# Substitutions in a nanobody designed against a CUB domain

The target was a CUB domain of human CUB and sushi domain-containing protein 1.

Target sequence: CGGLVQGPNGTIESPGFPHGYPNYANCTWIIITGERNRIQLSFHTFALEEDFDILSVYDGQPQQGNLKVRLSGFQLPSSIVSTGSILTLWFTTDFAVSAQGFKALYEVL

Starting nanobody, numbered sequentially along its chain: QVQLQESGGGLVQAGGSLRLSCAVSGITFDDYFFYWYRQAPGKQRELVAIIFFEDFTMYADSAKGRFTISRDNTKNTVYLQMDNLKPEDTAVYYCNAADNDRDYWGQGTQVTVSS

The predicted pose of the binder on its target:
């Protein structure tokens, strides 16, 4: 799961969506849209077991200083806008209780 | 002054291998993430491989299973090992170093794969 995602728009889904994600998932998506673009990430669906299954969103490369938000739970998150042309998603799950997962959309601004 | 110098390009027959190097100076090597891009004549520059940390790498679909990016922090050098080369891999290959605010590019090294 995970991978390099290129292009001006696209979708990213948790593994197994919409039927549930696996235990012990560790997926990283790096979105690269080109030069001098910002990225808007929005969620079509979001259902993660709160506090156990986390989608971390980094503004840029996946390093500690770039962490913008850690998402879990069953409420649709607000959209996220990057400062540049790279946005990183890191999805981790533990050994317990699964949920439907997420479907996210990104587009250049 | 920041310099990224690519080397190791050249002419190779299809099925062959090349190892590209990118020597980096003028920045704190450990603070940057490194990318290999390529640009074929008449095409847009495309990302080939990424390395963020010694063991965290990602590849474009066209490179998966054939190309390997690595870094040597003691030599301040990034590598791209290219195996099973195909004529469609013919391009100028560029090394790119970036953080949140800045990016630096090398001059490129030509790779030509003959059929």
């Amino acid at each position: 799961c995970g991978g390099l995602v290129q292009g001006p728009n696209g979708t990213i889904e948790s593994p197994g969506f919409p039927h549930g994600y696996p235990n012990y998932a560790n997926c990283t998506w790096i979105i690269i849209t080109g030069e001098r673009n910002r990225i808007q990430l929005s969620f079509h669906t979001f259902a993660l077991e709160e506090d156990f299954d986390i989608l971390s969103v980094y503004d840029g490369q996946p390093q500690q200083g770039n962490l913008k938000v850690r998402l879990s739970g069953f409420q649709l998150p607000s959209s996220i806008v990057s400062t540049g042309s790279i946005l990183t998603l890191w999805f981790t799950t533990d050994f317990a209780v699964s949920a439907q997962g997420f479907k996210a959309l990104y587009e250049v601004l | 002054q920041v310099q990224l110098q690519e080397s190791g390009g050249g002419l190779v027959q299809a099925g062959g291998s090349l190892r590209l190097s990118c020597a980096v100076s003028g920045i704190t090597f450990d603070d940057y993430f490194f990318y290999w891009y390529r640009q074929a004549p008449g095409k847009q520059r495309e990302l080939v491989a990424i390395i963020f940390f010694e063991d965290f790498t990602m590849y474009a679909d066209s490179a998966k299973g054939r190309f390997t990016i690595s870094r040597d922090n003691t030599k301040n050098t990034v590598y791209l090992q290219m195996d099973n080369l195909k004529p469609e891999d013919t391009a100028v290959y560029y090394c790119n170093a970036a953080d949140n605010d800045r990016d630096y590019w090398g001059q490129g090294t030509q790779v030509t794969v003959s059929s």

All structures and binding effects here are model predictions, and experiments might show otherwise.

## Round 1

Asparagine 100, in the nanobody's CDR3, was changed to glycine. It had no assignable contacts, because the starting design, the first parent, had no reliable placement on the target. With glycine present, predicted binding appeared diminished. The variant also lacked a reliable placement, leaving the decline unexplained, and the parent was kept.

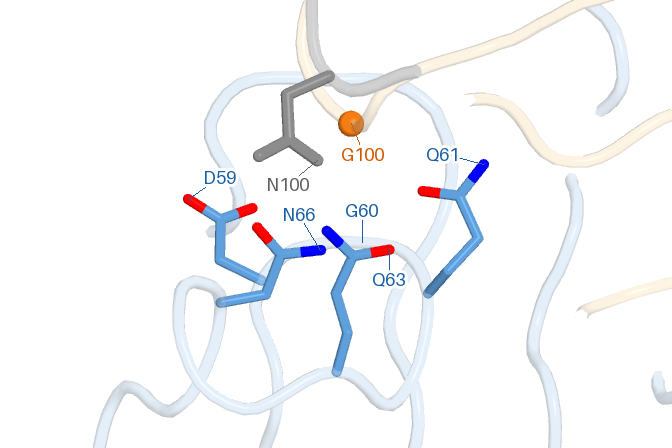
Asparagine 100 to glycine near target Asp59, Gln61 and Gln63, with the old side chain gray, the new residue orange and the target blue. Throughout, dashed lines are the polar contacts of just the one model drawn; the text follows the consensus of the predictions, so the two can differ.

## Round 2

Phenylalanine 33 in CDR1 was changed to glutamine, phenylalanine 56 in CDR2 to leucine, and asparagine 100 to tyrosine. None had established contacts. The variant was predicted to come out behind the parent and was dropped. Its position on the target was equally uncertain, so no structural reason could be given.

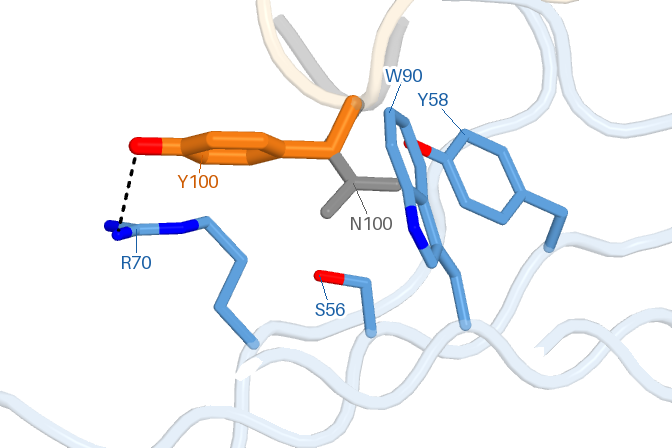
Asparagine 100 to tyrosine near target Tyr58, Arg70 and Trp90, with the parent superposed on the variant.

## Round 3

Three CDR2 residues without defined partners were replaced: phenylalanine 52 to methionine, phenylalanine 56 to proline, and tyrosine 59 to histidine. Modelled engagement with the target faded, and the parent remained. No dependable interface emerged to show which substitution mattered.

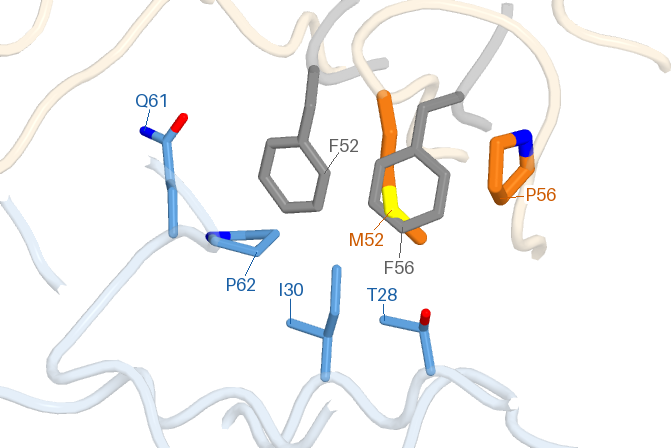
Phenylalanine 52 to methionine and phenylalanine 56 to proline, with target Thr28, Ile30, Gln61 and Pro62.

## Round 4

Again in CDR2, where contacts were still undefined, isoleucine 50 was changed to methionine, phenylalanine 52 to proline, and phenylalanine 56 to lysine. The outcome was a predicted loss of binding, and the variant was discarded. Proline can distort a strand, but with neither design reliably placed, that explanation was speculative.

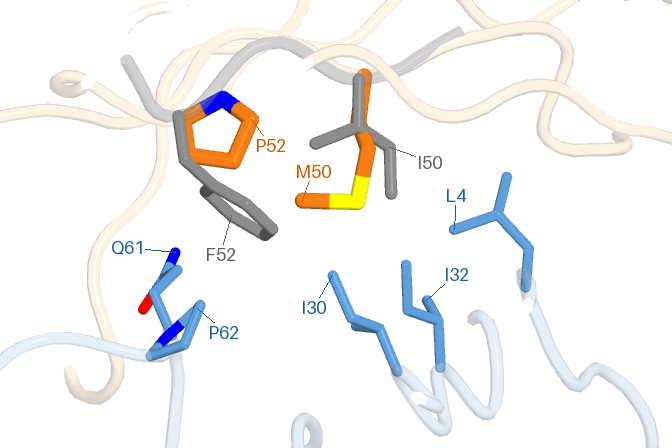
Isoleucine 50 to methionine and phenylalanine 52 to proline, with target Leu4, Ile30, Ile32 and Pro62.

## Round 5

Phenylalanine 33 was changed to valine, tyrosine 35 to methionine, and phenylalanine 56 to lysine, replacing three aromatic residues with no known partners. With these substitutions, predicted binding appeared enhanced, and the variant became the parent.

The nanobody now had a credible placement. Its Val33 lay against target Gln61 and Ile86, and its Met35 against target Ile32, while Lys56 made no lasting contact. Smaller or more flexible nonpolar side chains may have fitted around these isoleucines better than rigid rings, although no substitution was tested alone.

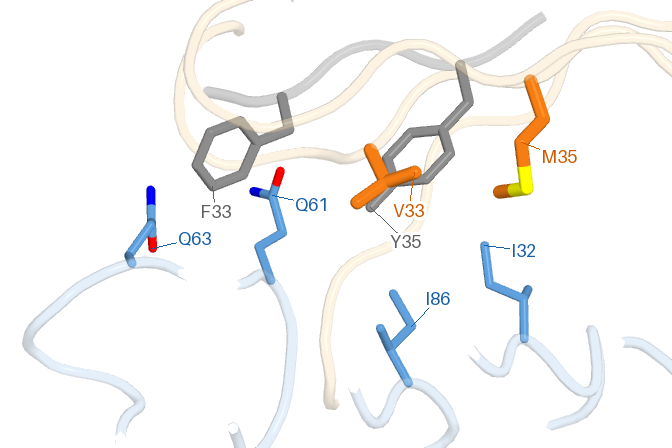
Phenylalanine 33 to valine and tyrosine 35 to methionine, with target Ile32, Gln61, Gln63 and Ile86.

## Round 6

Phenylalanine 53 in CDR2 was changed to isoleucine. It had rested against target Pro62 and Gln63, with its backbone hydrogen-bonded to target Gln61. The variant was computed to fall behind the parent and was dropped. It no longer had a reliable placement. Since isoleucine is also nonpolar, the site probably needed the flat face of an aromatic ring, a common partner for proline.

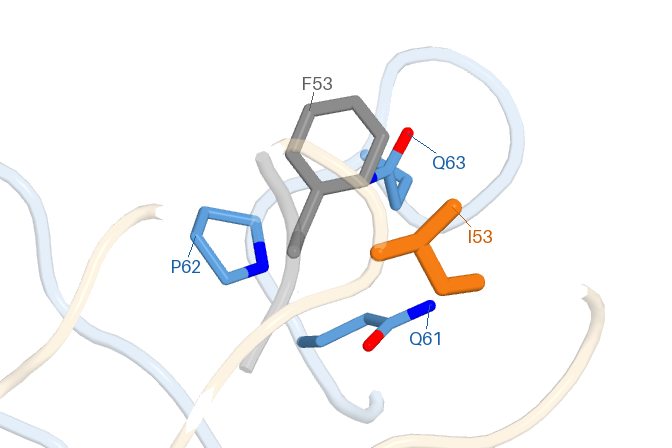
Phenylalanine 53 to isoleucine beside target Gln61, Pro62 and Gln63.

## Round 7

Phenylalanine 53 was changed to serine, and aspartate 99 in CDR3 to proline. The former contacted target Gln61 to Gln63, whereas the latter only grazed target Ile86. Predicted engagement weakened, so the parent was retained. The binding geometry became uncertain. Serine was probably too small to cover Pro62, though proline could also have disturbed CDR3.

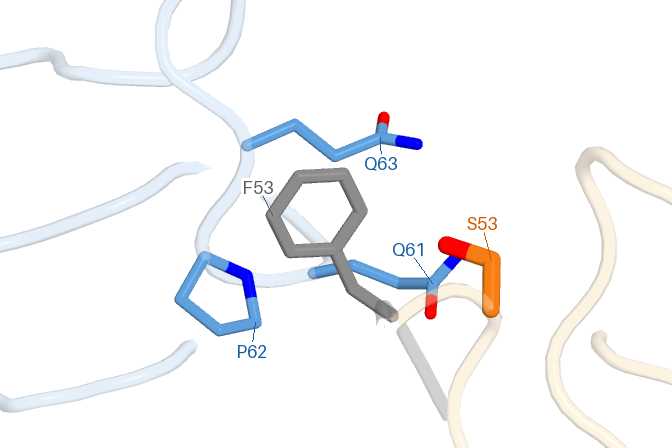
Phenylalanine 53 to serine, superposed on the parent complex beside target Gln61, Pro62 and Gln63.

## Round 8

The same two residues were replaced differently, phenylalanine 53 to arginine and aspartate 99 to serine. The result was a modelled loss of binding, and neither was kept. Again no trustworthy placement was found. Arginine is large but flexible and charged, so it may have been a poor stand-in for the ring; the serine's share was unknown.

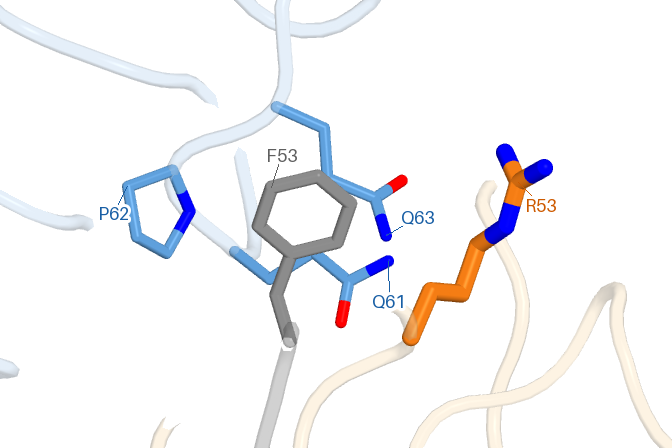
Phenylalanine 53 to arginine beside target Gln61, Pro62 and Gln63.

## Round 9

Glutamate 54, a CDR2 residue with no persistent target contact, was changed to leucine. In the presence of leucine, predicted binding appeared stronger, and this variant became the parent.

Leu54 made no persistent contact either, but the interface shifted elsewhere. Nanobody Tyr37 gained a hydrogen bond to target Gln6, while nanobody Asn100 settled against target Gly84 and bonded through its backbone to Ser85. The nanobody's Val33 lost contact with target Ile86, as did its Leu47 with target Gln6. The benefit was presumably indirect, perhaps from removing a charge or altering the loop's shape.

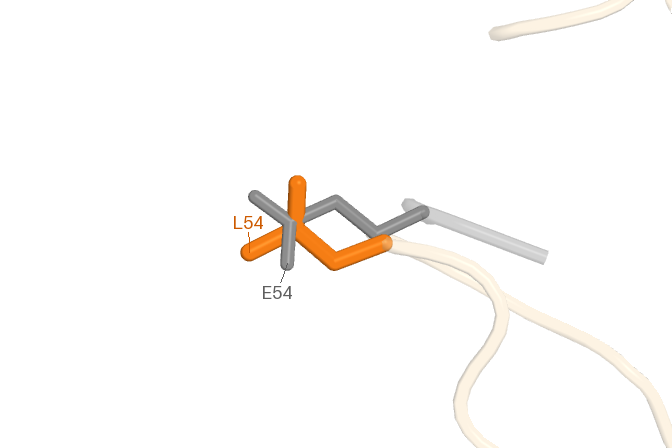
Glutamate 54 to leucine, with no target residue near enough to draw.

## Round 10

Methionine 58 in CDR2 was changed to arginine, and aspartate 99 and asparagine 100 each to tyrosine. Met58 had lain against target Gly3, Thr28 and Ile30, and Asp99 had brushed Ser85 and Ile86. Asn100 had touched target Gly84 and hydrogen-bonded to Thr83, Ser85 and Ile86.

The variant was predicted to trail the parent by a wide margin and was discarded. It had no dependable placement. A charge on a largely nonpolar patch, or bulky rings at a close-fitting polar site, could each have been responsible.

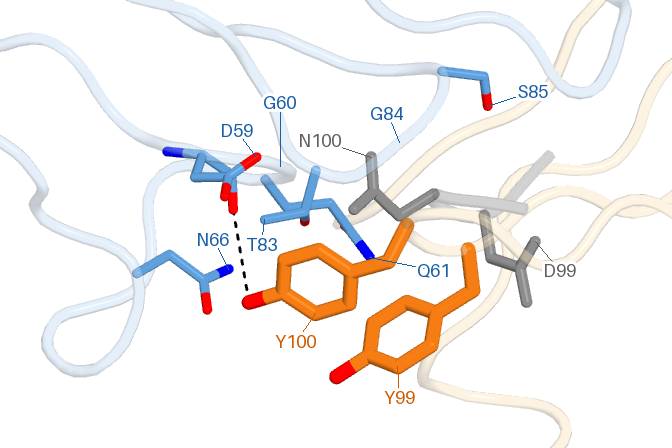
Asparagine 100 and aspartate 99 each to tyrosine, with target Asp59, Thr83, Gly84 and Ser85.

## Round 11

Aspartate 31 in CDR1 was changed to asparagine, as was phenylalanine 53. Both had hydrogen-bonded through their backbones to target Gln61, and Phe53 had also covered Gln61, Pro62 and Gln63. Modelled engagement fell sharply, and the parent stood. The variant could not be placed with confidence. Losing the ring seemed the likelier cause, given round 6, but the two effects were not separated.

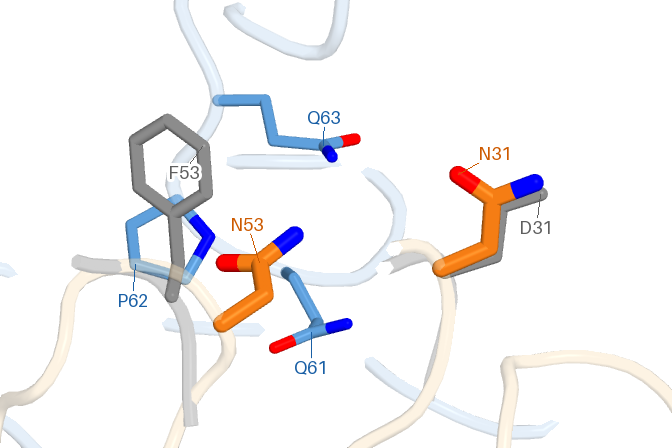
Phenylalanine 53 and aspartate 31 each to asparagine, superposed on the parent complex beside target Gln61, Pro62 and Gln63.

## Round 12

Tyrosine 32 in CDR1, which made only glancing contact with target Gln61, was changed to glutamine. The outcome was a large predicted loss of binding, and tyrosine was retained. The variant's placement became unreliable, which so marginal a contact did not explain. The ring may instead have supported the shape of CDR1.

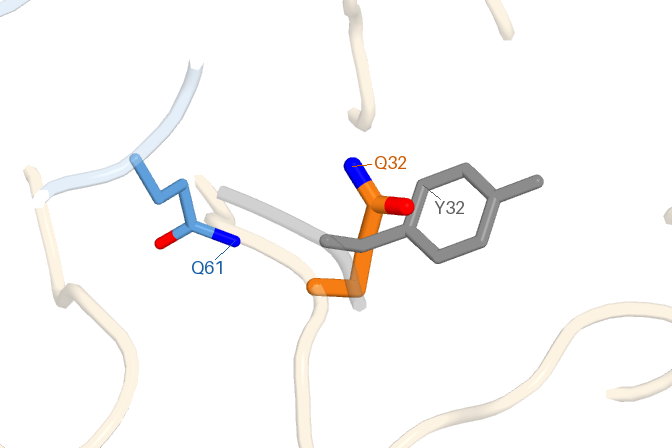
Tyrosine 32 to glutamine, superposed on the parent complex near target Gln61.

## Round 13

Phenylalanine 53, lying over target Gln61 to Gln63, was changed to leucine, and aspartate 101 in CDR3 to lysine. Asp101 had shared a backbone-to-backbone hydrogen bond with target Arg36. With this pair, computed binding appeared greatly diminished, and the parent was kept. No convincing interface remained. Leucine lacked the ring, and lysine may have been repelled by Arg36, so either could have contributed.

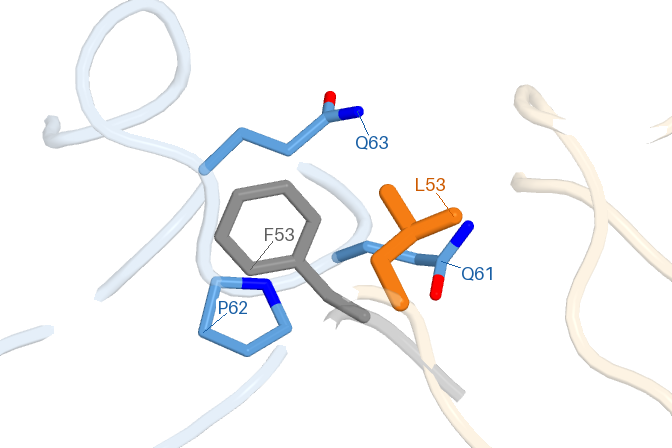
Phenylalanine 53 to leucine, superposed on the parent complex beside target Gln61, Pro62 and Gln63.

## Round 14

Phenylalanine 52, which spanned target Thr28, Ile30 and Pro62, was changed to leucine. The variant came out behind the parent in the prediction and was not carried forward.

Leu52 reached only Ile30. The nanobody's Val33, Lys56 and Met58 picked up contacts with target Ile86, Thr28 and Leu4, respectively, but its Asp31, Tyr37 and Asn100 lost hydrogen bonds to target Gln61, Gln6 and Thr83. Leucine was probably too small to bridge Ile30 and Pro62.

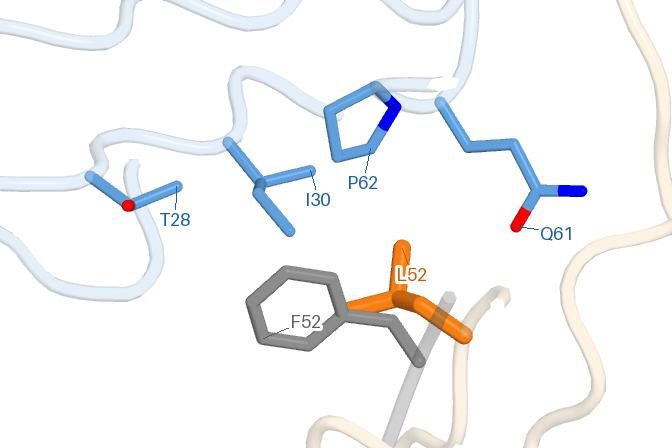
Phenylalanine 52 to leucine, with target Thr28, Ile30, Gln61 and Pro62.

## Round 15

Tyrosine 32, at the fringe of target Gln61, was changed to tryptophan. Predicted engagement declined, and the parent was unchanged.

Trp32 likewise only grazed Gln61. The nanobody's Val33, Tyr37 and Leu47 found new contacts, but its Tyr37 lost the hydrogen bond to target Gln6, and its Asn100 lost those interactions it had with target Thr83 and Gly84. Tryptophan did less harm than glutamine, suggesting that a ring helped here and that tyrosine's size fitted better.

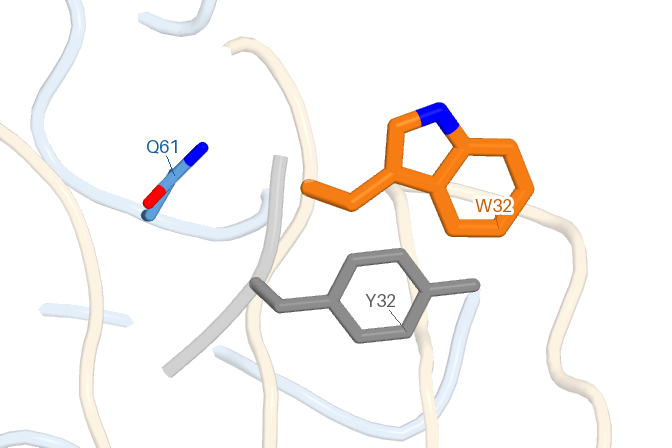
Tyrosine 32 to tryptophan near target Gln61.

## Round 16

Phenylalanine 34 in CDR1 was changed to methionine, and phenylalanine 53 to tyrosine. Phe34 had no stable target contact, while Phe53 lay over target Gln61 to Gln63. The outcome was a large predicted gain in binding, and both substitutions were kept.

Tyr53 preserved the backbone bond to Gln61 and the packing against Pro62 and Gln63, while Met34 stayed off the target. The backbone of nanobody Asp30 now bonded to target Gln61 and Gln63, and Val33 regained target Ile86. Hydrogen bonds from nanobody Asp31, Tyr37 and Asn100 to target Gln61, Gln6 and Thr83, respectively, were lost. Tyrosine supplied the ring that position 53 seemed to need, and Met34 may have repositioned CDR1 from within, but neither could be credited alone.

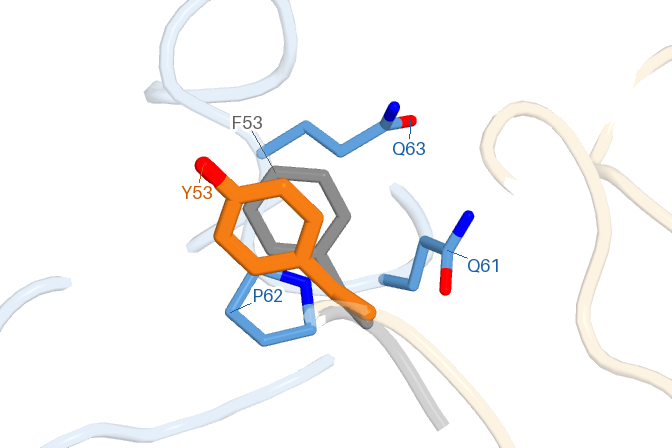
Phenylalanine 53 to tyrosine beside target Gln61, Pro62 and Gln63.

## The final design

The round 16 variant was the best overall, carrying Val33, Met34, Met35, Tyr53, Leu54 and Lys56. It had a confidently modelled interface and was predicted to bind far better than the starting design.

Final sequence: QVQLQESGGGLVQAGGSLRLSCAVSGITFDDYVMMWYRQAPGKQRELVAIIFYLDKTMYADSAKGRFTISRDNTKNTVYLQMDNLKPEDTAVYYCNAADNDRDYWGQGTQVTVSS

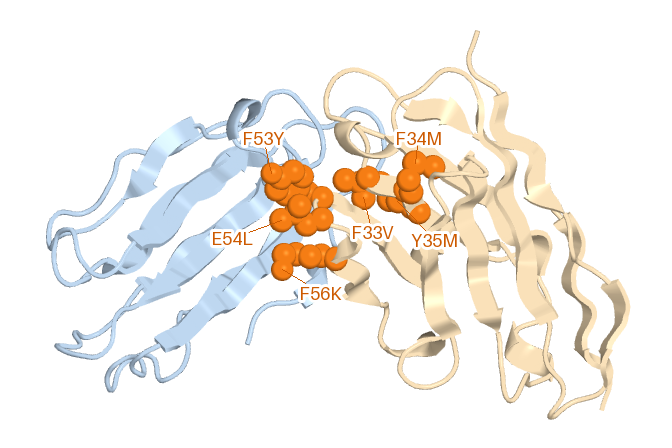
The final complex, with the target pale blue, the nanobody pale orange and the substituted side chains as orange spheres.

## What the predictions favored

The predictions favored nonpolar cover for the target's strand residues. Nanobody Met35, Leu47, Ile50 and Met58 together covered target Gly3, Leu4, Thr28, Ile30 and Ile32, while Val33 met target Ile86. Around target Pro62, aromatic rings were preferred: phenylalanine at nanobody position 52, bridging to Ile30, and tyrosine or phenylalanine at 53.

Polar contacts bordered this patch. The backbones of nanobody Asp30 and Tyr53 bonded to target Gln61, and nanobody Asn100 bonded to target Asp59 and the backbone of Ser85 and Ile86, suggesting a need for a compact polar side chain there. Tyr32 and Leu54 were favored despite little or no direct contact.

The predictions argued against non-aromatic residues at nanobody position 53, leucine at 52, and glutamine or tryptophan at 32. Positive charges at 58 or 101 and bulky rings at 99 and 100 also looked unfavorable, although these were tried only alongside other substitutions.